# Engineering a nanobody against a mycosubtilin synthase carrier domain

The target was the carrier domain of mycosubtilin synthase subunit C from Bacillus subtilis.

Target sequence: APRTELEKILAATWESVLGLERVGVSDHFFELGGDSIKSIQVSSRLYQAGYKFEIKHLFKYPTISELVPYVEPVT

Starting nanobody, numbered sequentially along the chain: QVQLVESGGGLVQAGASLRLSCAASGSIDDSTDSEFGWYRQAPGKQRELVAAIFSSGDRTNYADSVKGRFTISRDRAKNMVYLQMNSLKPEDTAVYYCNFFEVLDEGYYDSWGQGTQVTVSS

Co-folded model of the target and the binder:
Amino acid sequence: APRTELEKILAATWESVLGLERVGVSDHFFELGGDSIKSIQVSSRLYQAGYKFEIKHLFKYPTISELVPYVEPVT
Amino acid sequence: QVQLVESGGGLVQAGASLRLSCAASGSIDDSTDSEFGWYRQAPGKQRELVAAIFSSGDRTNYADSVKGRFTISRDRAKNMVYLQMNSLKPEDTAVYYCNFFEVLDEGYYDSWGQGTQVTVSS
């Protein structure tokens, strides 16, 4: 289960893009059915919610808990 | 730039097999985080992933609807990506697209082929 406000936002975004009812913070994006196109969709939706990350970080850190340190507010 | 040209589509009966080919040309660096993928789009529907193969060659990903029936593979020497489609069903009817995706230090690069039609009659 997500634990912080940012983790909740990331979980909701992944759920929407992947078509899943529930995404845990230790679930692997690409094992859940993610692909490169869905990673772009996640980036775009997160940006609309006021946060950004580099696509390379999702490929290297494919769980929410690992990705959080690389997610920054849009200024 | 990477250019992609698909081939191998056609009209077949349910239960048949087809092998789609994607010829890739241009600068492809196998040492980077990249992905080749096959996507499909039926009329009036969203384009959906069918299969992906990552640059390592160790990781593949398949849509649930095609698992056990379709296999993605790559011939690095020929710069070819294949989709072996077995036990075809009418619901597999779609335009199939080859995709290349490369992660960059900032952003990404992607390229799409023109598509090849696969039609499966009942």
């Amino acid at each position: 289960a997500p634990r912080t406000e940012l983790e909740k936002i990331l979980a909701a975004t992944w759920e929407s893009v992947l078509g899943l009812e529930r995404v845990g913070v230790s679930d692997h994006f690409f094992e859940l059915g993610g692909d490169s196109i869905k990673s772009i969709q996640v980036s775009s939706r997160l940006y609309q919610a006021g946060y950004k990350f580099e696509i390379k970080h999702l490929f290297k850190y494919p769980t929410i808990s690992e990705l959080v340190p690389y997610v920054e507010p849009v200024t | 730039q990477v250019q992609l040209v698909e081939s191998g589509g056609g009209l077949v009966q349910a239960g048949a097999s087809l092998r789609l080919s994607c010829a890739a040309s241009g600068s492809i660096d196998d040492s980077t985080d990249s992905e080749f993928g096959w996507y499909r789009q039926a009329p009036g529907k969203q384009r959906e992933l069918v299969a992906a193969i990552f640059s390592s060659g160790d990781r593949t990903n398949y849509a649930d609807s095609v698992k056990g029936r379709f296999t993605i593979s790559r011939d690095r020497a020929k710069n070819m990506v294949y989709l072996q489609m077995n036990s075809l069903k009418p619901e597999d009817t779609a335009v199939y697209y080859c995709n290349f995706f490369e992660v960059l230090d900032e952003g990404y690069y992607d390229s799409w082929g023109q598509g090849t039609q696969v039609t499966v009659s009942s």

All structures and effects described here were computed, with each design judged at its predicted interface, and none was measured.

## Round 1: R59E + F101Y + V103R

R59→E + F101→Y + V103→R reduced predicted binding, and no reliable pose emerged. In the starting template, binder R59 lay against target F30, while the CDR3 residues F101 and V103 shared target I55 and F59. Adding a hydroxyl and a charge to this hydrophobic patch may have been costly, although the mutations were not separated.

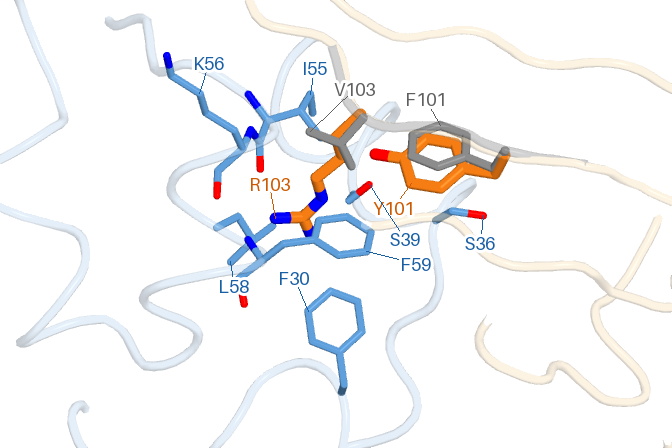
V103→R and F101→Y overlaid on the template pose near target I55, K56 and F59, with old side chains gray, new ones orange and target residues blue. Here and below, any dashes link polar atoms that lie close in one sampled model; some don't hold up in repeat predictions, and the text doesn't count them.

## Round 2: D110W

With D110→W, predicted binding improved. The CDR3 aspartate had made no lasting contact, whereas tryptophan packed against target I37 and I40, probably covering nonpolar surface that suited a carboxylate poorly. This design became the template.

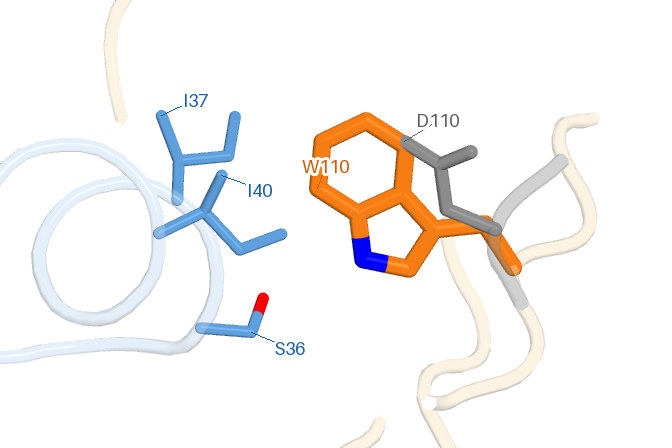
D110→W beside target S36, I37 and I40.

## Round 3: R59L + N61W + F101L

Predicted binding fell sharply with R59→L + N61→W + F101→L, and the pose became uncertain. Binder R59 had only grazed target H28 and E31, but N61 had hydrogen-bonded to the backbone of target G34, and F101 had contacted target S36, I40, I55 and F59. Either crowding at that backbone or losing the aromatic ring could have contributed.

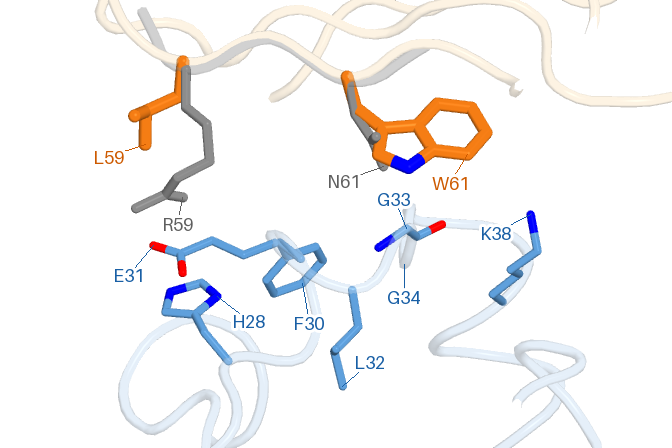
N61→W and R59→L overlaid on the template pose near target H28, E31 and G34.

## Round 4: E106H

E106→H reduced predicted binding. The CDR3 glutamate had no steady partner on the target, and the variant could not be placed confidently, so the contacts offered no explanation.

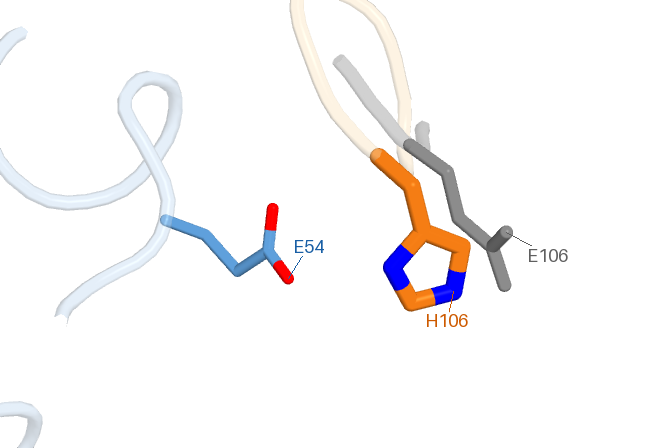
E106→H near target E54.

## Round 5: E35Q

After E35→Q, predicted binding was essentially unchanged, and the template was retained. Like glutamate, the CDR1 glutamine packed against target S36 and hydrogen-bonded to its side chain and backbone. The negative charge therefore seemed dispensable.

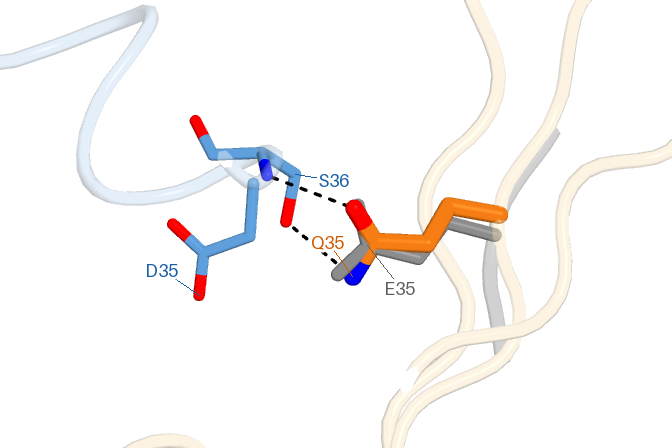
E35→Q beside target D35 and S36.

## Round 6: T32S + E106D + W110D

The combination T32→S + E106→D + W110→D lowered predicted binding and gave no dependable pose. Binder T32 and E106 had lacked stable contacts, while W110 had covered target I37 and I40. Undoing the gain of round 2 was the likeliest cause.

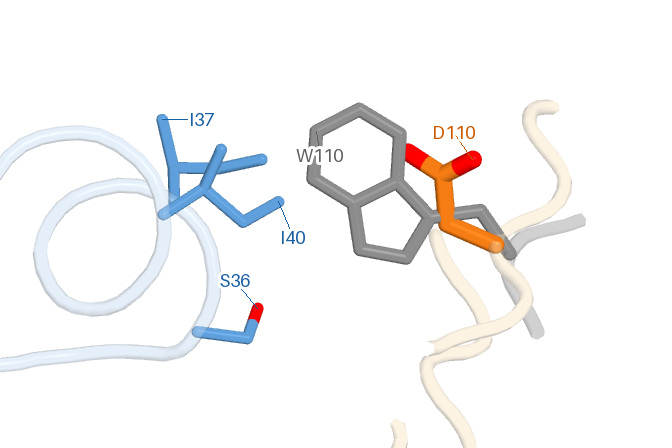
W110→D near target S36, I37 and I40.

## Round 7: N61I

Predicted binding was reduced by N61→I, with the pose left unresolved. The CDR2 asparagine had hydrogen-bonded to the backbone of target G34, which an isoleucine side chain cannot do. As the tryptophan in round 3 had hinted, this site seemed to favor a compact polar residue.

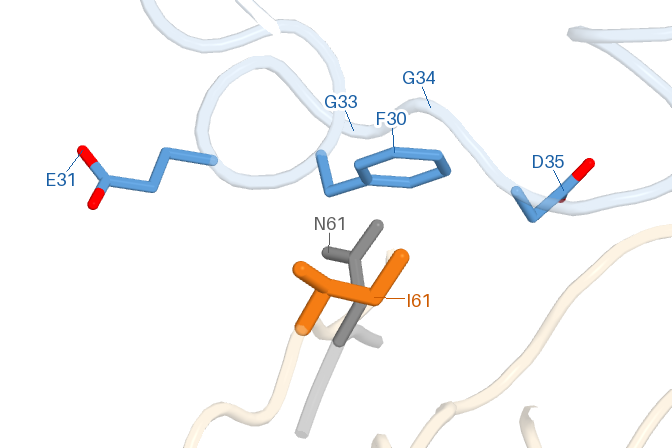
N61→I near target F30, G33 and G34.

## Round 8: E35Q + E102R + L104Q

E35→Q + E102→R + L104→Q improved predicted binding and supplied the next template. The contacts did not show why: binder Q35 kept the bonds to target S36, R102 had no steady partner, and Q104 merely brushed target K56, as leucine had. Since E35→Q alone had been neutral, the CDR3 mutations were the more probable source.

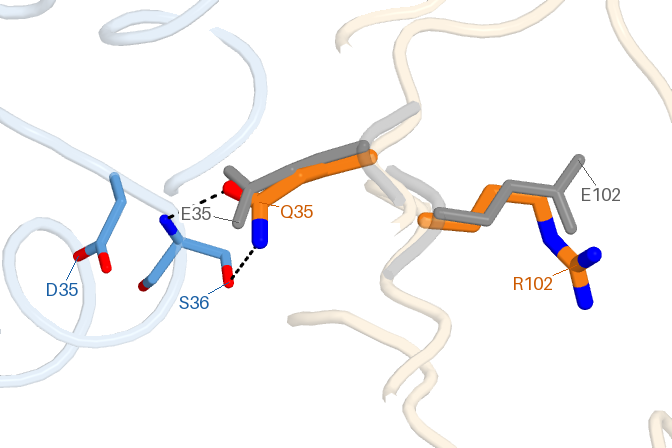
E35→Q and E102→R, with target D35 and S36.

## Round 9: V103Y

A large drop in predicted binding followed V103→Y, and no trustworthy pose remained. Valine had nestled against target I55, K56 and F59. Tyrosine, like the arginine in round 1, was probably too large for that space.

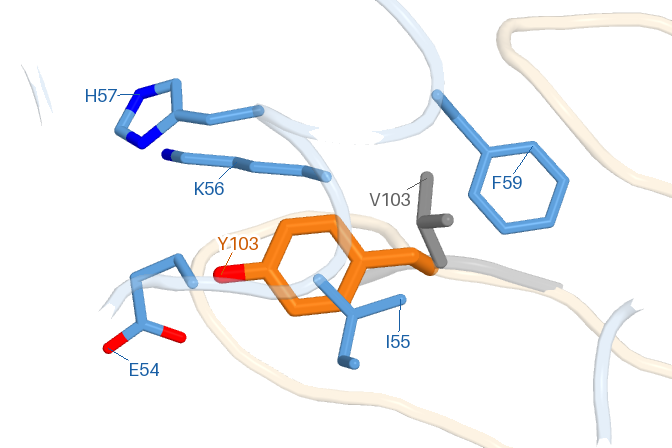
V103→Y overlaid on the template pose near target I55, K56 and F59.

## Round 10: E106H

On the current template, E106→H improved predicted binding and was carried forward. Glutamate had scarcely reached target E54, a like charge, whereas histidine packed against it and formed a hydrogen bond. Elsewhere, binder R59 gained contact with target F30, and D105 lost a backbone hydrogen bond to target K56.

The same mutation had been unfavorable in round 4. Its value thus depended on the mutations from round 8, perhaps through their effect on CDR3 shape or charge.

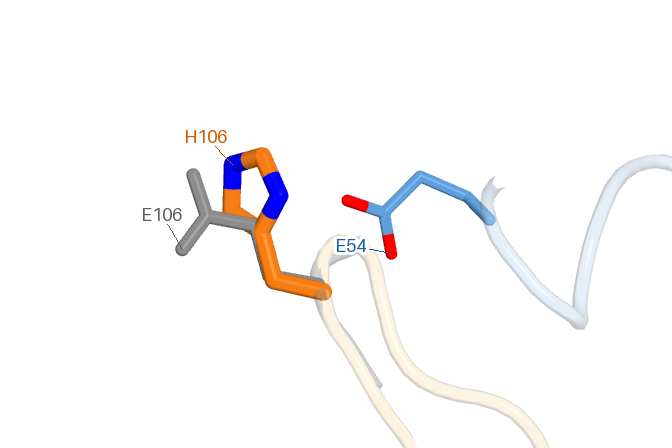
E106→H beside target E54.

## Round 11: Q104L + D105L + G107L

Q104→L + D105→L + G107→L greatly reduced predicted binding, leaving no credible pose. Binder Q104 had been peripheral, but D105 had formed a salt bridge with target K56, and the G107 backbone had hydrogen-bonded to target E54. Leucines probably suited this charged edge poorly, and replacing glycine may also have strained the loop.

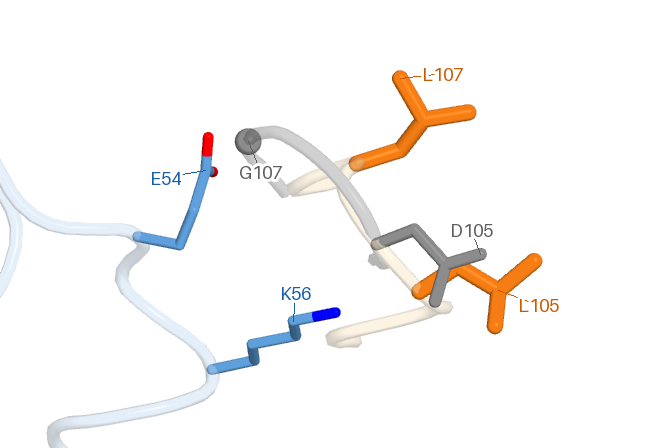
D105→L and G107→L overlaid on the template pose near target E54 and K56.

## Round 12: F54M + F101V + Y108F

Predicted binding was much reduced with F54→M + F101→V + Y108→F, and the complex could not be modelled confidently. Binder F54 had rested on target F30, D35 and F59, while F101 and Y108 had shared target I40 and I55. The replacements were all hydrophobic, suggesting that shape or the tyrosine hydroxyl mattered too, but no single mutation could be blamed.

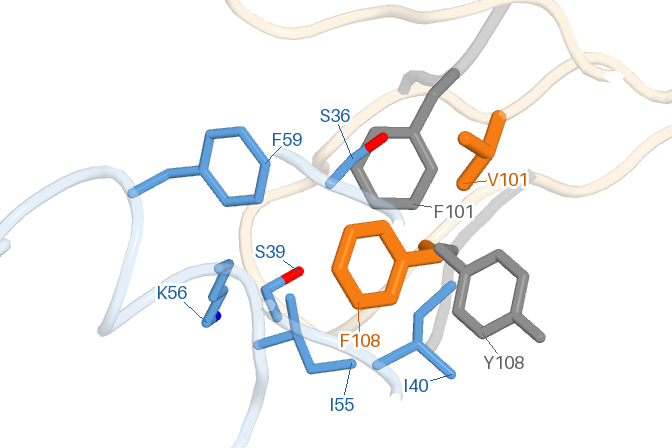
F101→V and Y108→F near target I40, I55 and F59.

## Round 13: R102E

The reversion R102→E strongly reduced predicted binding. Neither residue held a steady target contact, yet the binder lost its D105 salt bridge to target K56, its H106 packing on target E54 and its R59 packing on target F30. Arginine evidently acted indirectly, possibly by organizing CDR3 or offsetting the loop's negative charge.

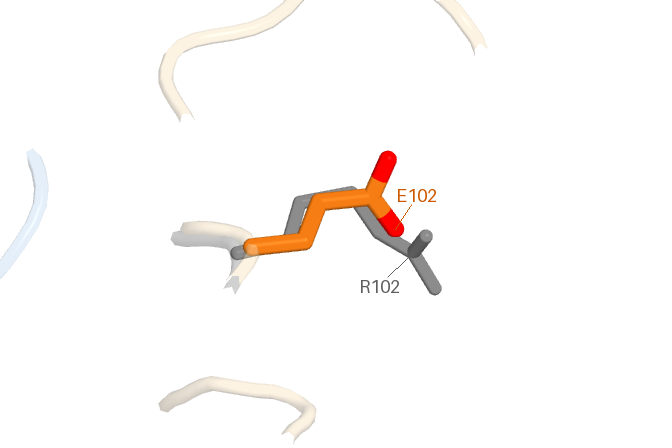
R102→E, with no target residue close enough to be drawn.

## Round 14: H106L

H106→L cut predicted binding substantially. Leucine could not hydrogen-bond to target E54 and made only glancing contact with it. The neighboring binder D105 also exchanged its salt bridge with target K56 for a backbone hydrogen bond. Histidine's advantage therefore seemed to involve its polar ring, beyond simply removing a negative charge.

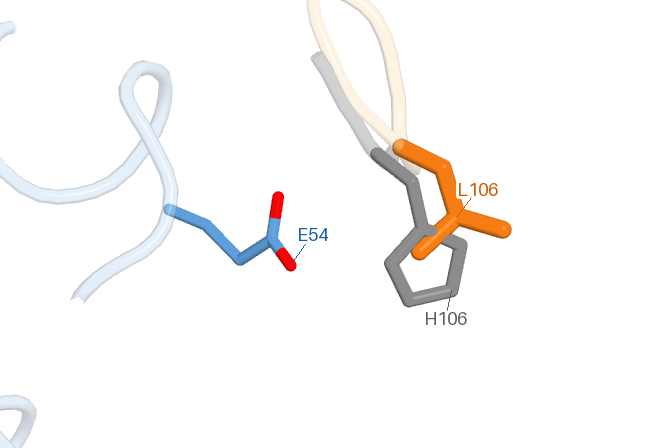
H106→L beside target E54.

## Round 15: D33G + F101R + D105S

With D33→G + F101→R + D105→S, predicted binding declined steeply and no convincing pose was found. Binder D33 had packed on target F59, F101 had occupied the hydrophobic center, and D105 had paired with target K56. Burying arginine was plausibly costly, although the other mutations also removed interacting side chains.

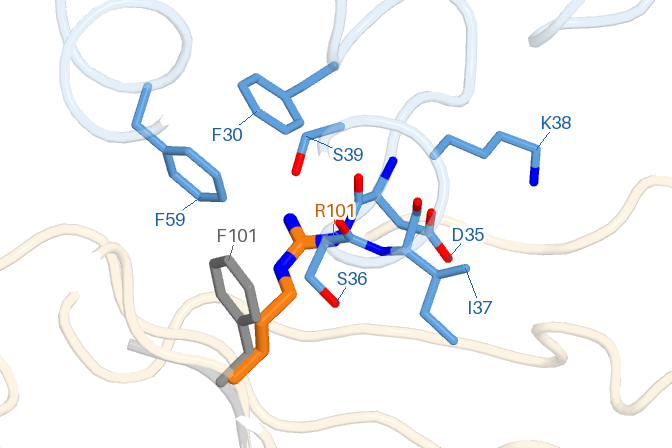
F101→R overlaid on the template pose near target S36, I37 and F59.

## Round 16: D30E + F36L + W110M

D30→E + F36→L + W110→M improved predicted binding, and the variant became the template. Binder positions 30 and 36 made no steady target contact before or after, while methionine preserved the packing on target I37 and I40. Its flexible chain may have fitted better, but the contacts did not reveal which mutation helped.

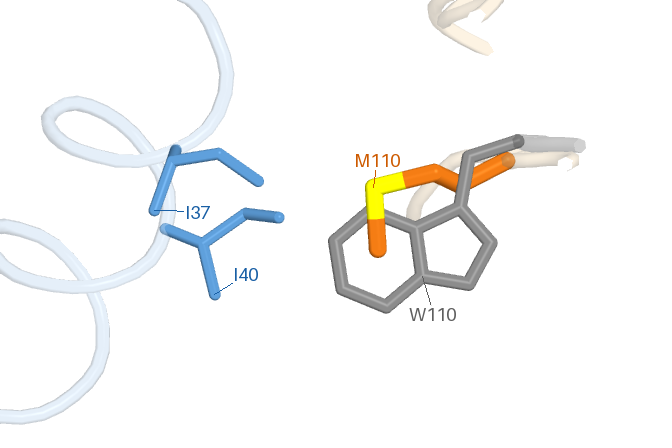
W110→M against target I37 and I40.

## The final design

The round 16 design was the best overall, with a confidently modelled interface and predicted binding greatly improved over the start. It carried D30→E + E35→Q + F36→L + E102→R + L104→Q + E106→H + D110→M.

Final sequence: QVQLVESGGGLVQAGASLRLSCAASGSIDESTDSQLGWYRQAPGKQRELVAAIFSSGDRTNYADSVKGRFTISRDRAKNMVYLQMNSLKPEDTAVYYCNFFRVQDHGYYMSWGQGTQVTVSS

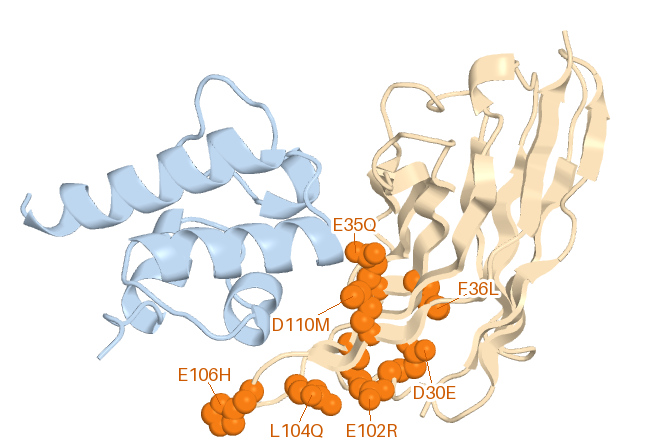
The final complex, with the target pale blue, the binder pale orange and side chains that differ from the start as orange spheres.

## What the target wants from a binder

The predictions favored close hydrophobic packing on target F30, I37, I40, I55 and F59. The binder supplied aromatic rings at F54, F101 and Y108, a small aliphatic side chain at V103, and methionine or tryptophan at position 110. Every variant that replaced F101 fared worse, though each also carried other mutations.

Around this center, the predictions favored matched polar partners: binder Q35 or E35 for target S36, N61 for the target G34 backbone, and D105 for target K56. Binder H106 and the G107 backbone engaged target E54, and in the final model binder R59 formed a salt bridge with target E31.

Mutations to avoid included bulk at binder position 103, aspartate at 110, and hydrophobic replacements for N61 or H106. Binder R102 was also worth keeping despite its lack of steady target contact, since the predicted benefit of H106 appeared only in designs that carried it.